# Antibody Fv variants against a Rhodospirillales lumazine synthase

A loop aspartate, contacted by both antibody chains at once, marks the site examined here on 6,7-dimethyl-8-ribityllumazine synthase from Rhodospirillales. All structures and binding effects described are computed, and none is measured.

Target sequence: MPKKSGVAIVVGSFHKNECETMLAAAAGAIKERGMKLRAVVRVPGSYEKPLATKRLLQRDDVDAVVVLGIIEHGETAHGRVMGQSVSDALVNMQLDFMKPIGIGIIGPEVFPTQIQPRLVGHAVAAVAAVEVMLTGAESPYEV

Starting Fv: VH: QVQLVQSGAEVKKPGSSVKVSCKASGGTSTAYWIHWVRQAPGQGLEWIGRIFFKLGITNYNQKFKGRATITADKSTSTAYMELSSLRSEDTAVYYCARKHPIRILYDEYWGQGTLVTVSS VL: QIQLTQSPSSLSASVGDRVTITCSASSSDNDMYWYQQKPGKAPKAWIYYTDDLQSGVPSRFSGSGSGTDYTLTISSLQPEDFATYYCQQSYGTTLTFGGGTKVEIK

Binder residues carry the prefix HC (heavy chain) or LC (light chain), and unprefixed residues belong to the target. Numbering is sequential along each chain. Each mutant is built on and compared with the reference, the best design up to that point.

In the starting model, the aspartate, D60, forms a salt bridge with HC R50 and hydrogen bonds with HC R103, LC S90 and LC G92. CDR-H2 covers the helical residues D96 and F97, while CDR-H3 reaches D63, L134, A137 and E138. Aspartates on the LC pair with K4, K36 and R38.

## The CDR-H3 loop

HC Y106R replaces a tyrosine that has no stable contact with the target. Introduced into the starting design, it produces no net change in predicted binding. The arginine also lacks a stable partner, and a new contact between HC I102 and M98 brings no evident benefit. The reference is unchanged.

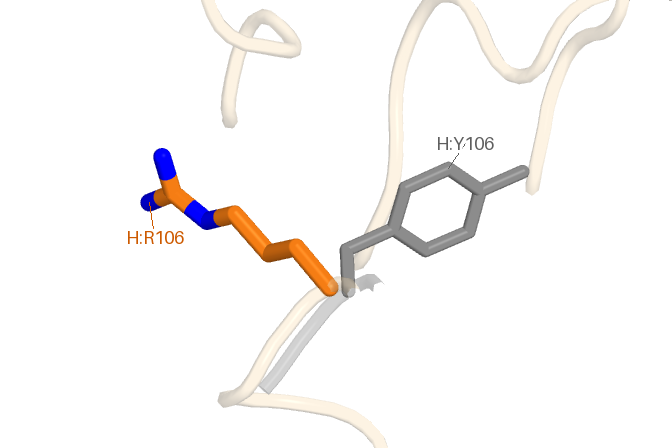
HC Y106R, with the old side chain in gray and the new one in orange; target residues, blue in close-ups, are too distant to appear. Each close-up shows one of several predicted models, with close polar atoms joined by dashes; the text follows the consensus of the predictions, so the two can differ.

HC I102L and HC D107E are made together. The isoleucine rests against D63, K99 and L134, whereas the aspartate has no persistent target contact. Within the binder, the paired change increases predicted affinity and is carried forward. HC L102 retains D63 and L134, and HC E107 stays off the target. HC R103 loses its contact with D61 and a backbone hydrogen bond to D63, but it is also no longer close to the like-charged R38. Reduced repulsion may contribute, although neither substitution can be credited alone.

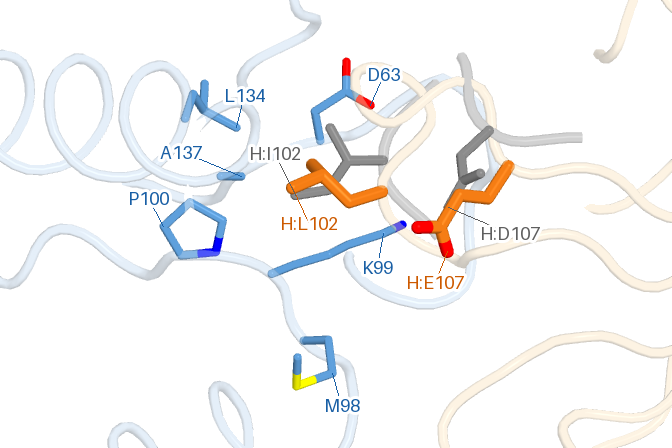
HC I102L and HC D107E with target D63, M98, K99, L134 and A137.

HC I104F enlarges a side chain that lies against E138. The variant's predicted affinity is maintained, and the reference stands. The phenyl ring touches D63 and L134 as well as E138, which suggests that extra contact at this partly acidic patch is of little value in itself.

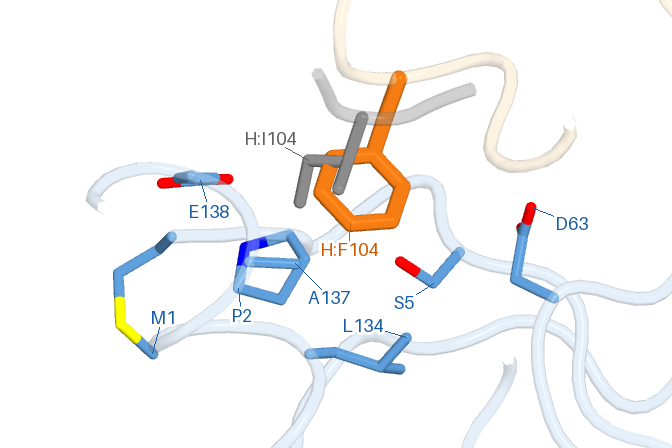
HC I104F among target residues including P2, D63, L134 and E138.

HC Y106R is now made alongside HC L102 and HC E107, where the tyrosine again has no stable target contact. With this substitution, the complex is expected to form more readily, and the mutant becomes the reference. The arginine still does not engage the target. Elsewhere, LC D52 settles against K4 and LC G92 loses its backbone hydrogen bond to D60. These contacts do not explain the gain, but the differing outcomes of the same substitution suggest a dependence on neighboring loop residues.

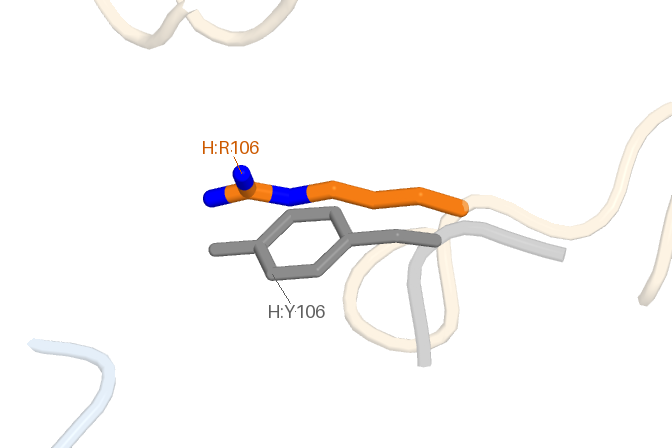
HC Y106R, with no target residue near enough to be drawn.

HC I104W replaces an isoleucine that, in this reference, touches P2, L134 and E138. The variant is predicted to bind the target worse and is set aside. Tryptophan keeps L134 and E138 and exchanges P2 for D63, while LC G92 regains its bond to D60. Since phenylalanine is tolerated in the earlier background, the larger indole may exceed what this position comfortably holds.

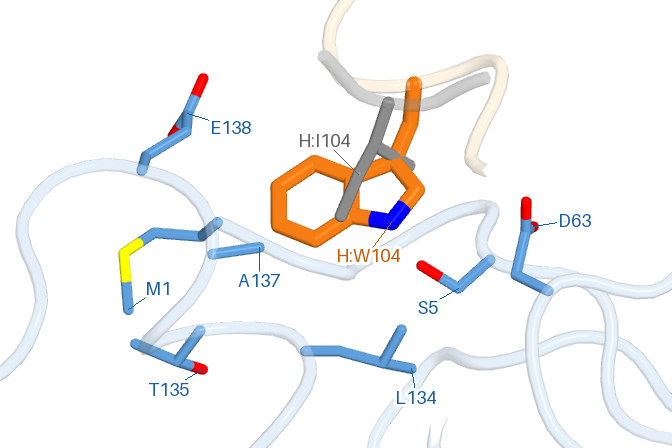
HC I104W with target residues including D63, L134, A137 and E138.

HC H100G removes a histidine that only grazes M98. Introduced into the reference, it produces a gain in computed binding and is retained. Glycine has no lasting target contact, but the adjacent HC P101 now lies against M98, and LC N30 loses its hydrogen bond to R38. Removing the side chain, or freeing the backbone, plausibly lets the loop seat more favorably.

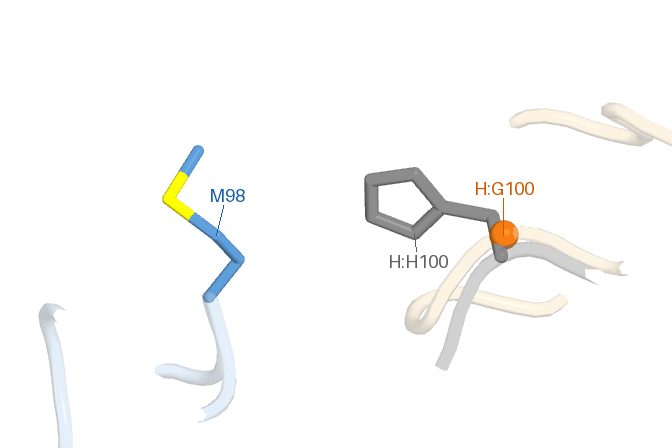
HC H100G beside target M98.

## The D60 loop and nearby helices

HC R50H is combined with LC N30D. The CDR-H2 arginine forms a salt bridge with D60 and a hydrogen bond to the Q58 backbone, while the CDR-L1 asparagine only brushes R38. The double change decreases the binder's predicted affinity and is not kept. Histidine retains neither interaction, and LC D30 rests against R38 without a salt bridge. LC T93 gains contact with R59 and LC L95 with D60, whereas HC L55 loses D96. Loss of the long, charged arginine is the likeliest cause, although its effect is not isolated.

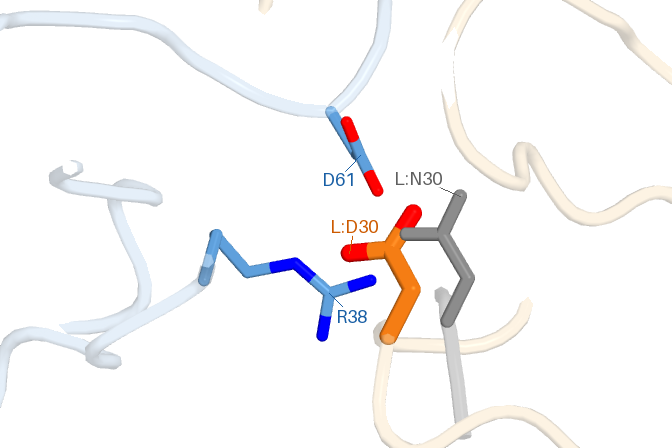
LC N30D with target R38 and D61.

HC I104Y is paired with LC L95N. The isoleucine contacts P2 and E138, and the CDR-L3 leucine makes marginal contact with D60. The variant's modelled affinity decreases, so the reference stands. Tyrosine lies against L134 and A137 and hydrogen bonds to the L134 backbone, while asparagine hydrogen bonds to D60. However, HC L102 loses D63, HC R103 loses D61 and HC L105 loses A137. The new polar bonds apparently fail to offset disturbed CDR-H3 packing, though either substitution could be responsible.

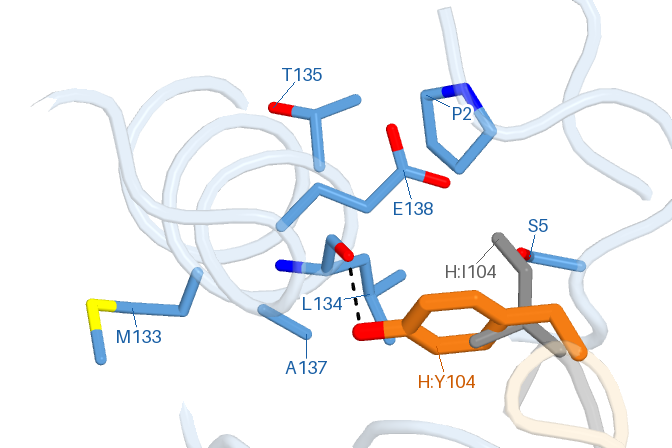
HC I104Y with target residues including P2, L134, A137 and E138.

HC K54L is made together with LC L95R. The CDR-H2 lysine lies against D96 and forms a salt bridge with it, while the LC leucine scarcely reaches D60. With both substitutions, the complex is predicted to form far less readily, and neither is retained. HC L54 still touches D96 but cannot pair with its charge, and HC L55 loses contact with it. LC R95 gains a salt bridge to D60. Leaving D96 uncompensated beside a hydrocarbon may be costly, as may crowding another arginine near HC R50 and HC R103; this mutant does not separate the two.

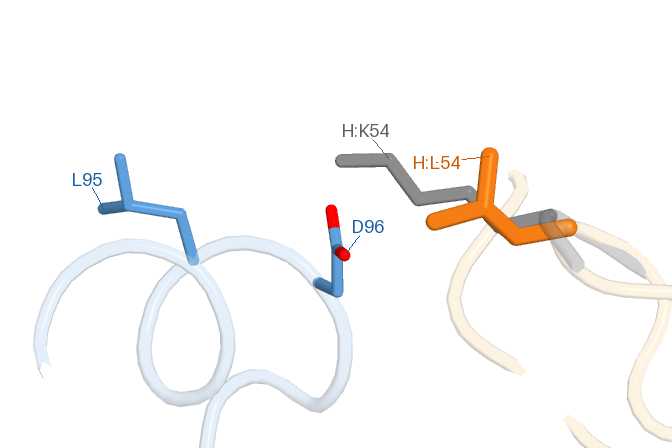
HC K54L with target L95 and D96.

## Light-chain loops and heavy-chain hydrophobic contacts

LC Q54L alters a CDR-L2 glutamine with no persistent target contact. The variant is predicted to bind about as well as the reference, which stays in place. Leucine likewise remains off the target, consistent with a position outside the interface, although LC N30 recovers its hydrogen bond to R38.

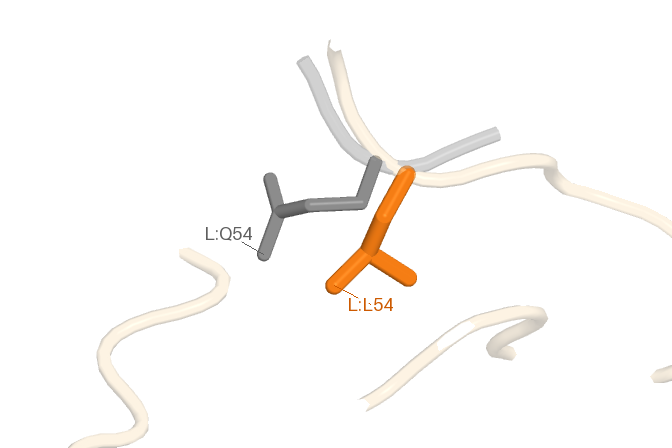
LC Q54L, with no target residue within drawing distance.

HC L105N replaces the CDR-H3 leucine that sits against A137. Introduced into the reference, it produces a large loss in predicted binding and is discarded. Asparagine only skims A137 and E138, and a regained backbone hydrogen bond between HC R103 and D63 does not compensate. The alanine's methyl group probably favors a nonpolar partner, since it offers an amide nothing in exchange for lost water.

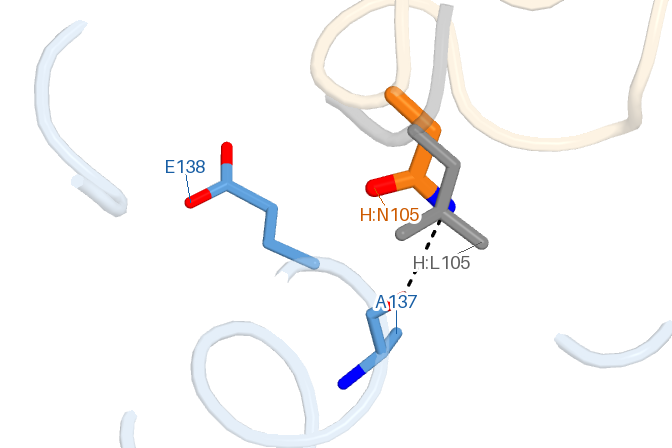
HC L105N with target A137 and E138.

LC D29F replaces a CDR-L1 aspartate in glancing contact with R38. Within the binder, the change does not appreciably alter computed affinity and is not carried forward. The new residue forms a backbone hydrogen bond with R38, and HC P101 gains contact with K99. Neither interaction requires an aromatic ring, so side-chain identity may matter little here.

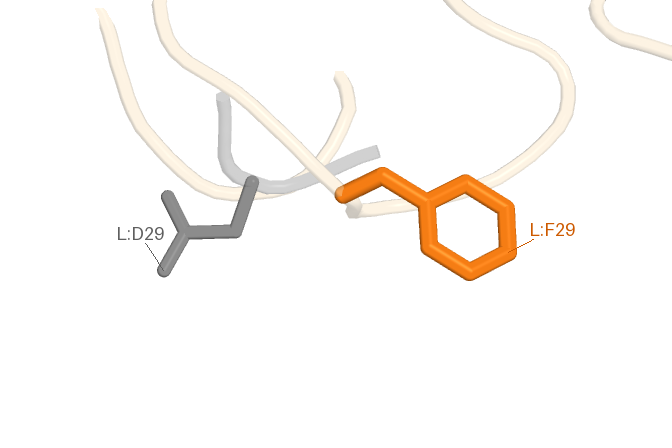
LC D29F, with no target residue close enough to be shown.

HC L55K places a charge where a CDR-H2 leucine covers D96 and F97. The variant's predicted affinity decreases, and the leucine is kept. Lysine touches D96 and forms a salt bridge with it but gives up F97. Because HC K54 already pairs with D96, a second cation probably adds less than the lost hydrophobic contact provides.

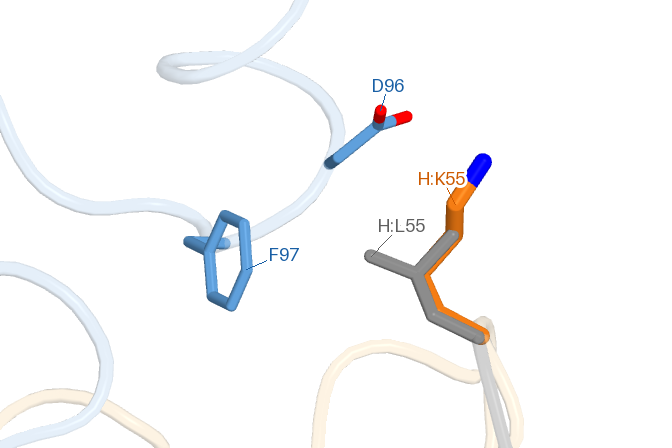
HC L55K with target D96 and F97.

LC S90Q lengthens a CDR-L3 serine that both touches and hydrogen bonds to D60. With this substitution, the complex is expected to form less readily, so the reference is unchanged. Glutamine remains against D60 but loses the hydrogen bond, presumably because the longer side chain cannot place its donor as the serine does.

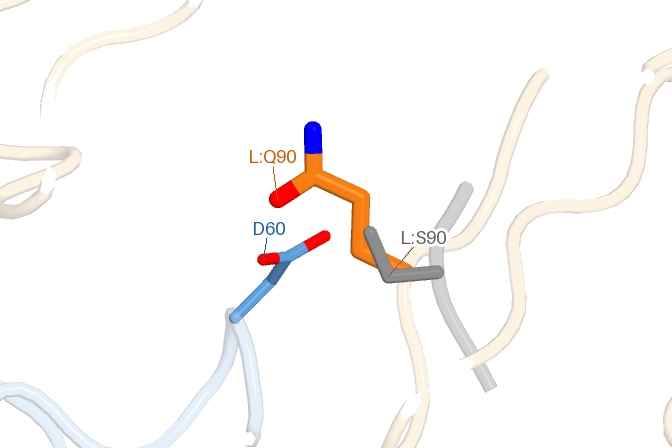
LC S90Q with target D60.

## The interface as a whole

The best design carries HC H100G, HC I102L, HC Y106R and HC D107E. It is predicted to bind far better than the starting Fv, and its interface is modelled with confidence.

Final Fv: VH: QVQLVQSGAEVKKPGSSVKVSCKASGGTSTAYWIHWVRQAPGQGLEWIGRIFFKLGITNYNQKFKGRATITADKSTSTAYMELSSLRSEDTAVYYCARKGPLRILREEYWGQGTLVTVSS VL: QIQLTQSPSSLSASVGDRVTITCSASSSDNDMYWYQQKPGKAPKAWIYYTDDLQSGVPSRFSGSGSGTDYTLTISSLQPEDFATYYCQQSYGTTLTFGGGTKVEIK

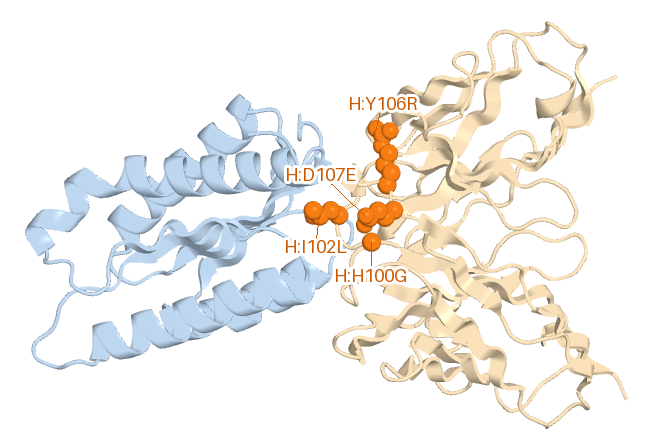
The final complex, with the target in pale blue, the binder in pale orange and side chains that differ from the start as orange spheres.

The predictions favor well-placed partners for the target's aspartates: a short hydrogen-bond donor at LC 90 for D60 and, on the less direct evidence of double mutants, arginine at HC 50 for D60 and lysine at HC 54 for D96. They also favor nonpolar side chains at HC 55, against F97, and especially at HC 105, against A137. LC D31, LC D51 and LC D52 pair with target lysines in the final model, but their contribution is untested.

Within CDR-H3, the preferred combination is glycine at HC 100, leucine at HC 102 with glutamate at HC 107, and, in that background, arginine at HC 106. Of these, only the leucine steadily touches the target, so loop conformation probably matters alongside direct contact. Isoleucine suffices at HC 104. The predictions argue against tryptophan there, against polar replacements for the leucines at HC 55 and HC 105, and against adding hydrogen bonds or salt bridges at the expense of existing packing.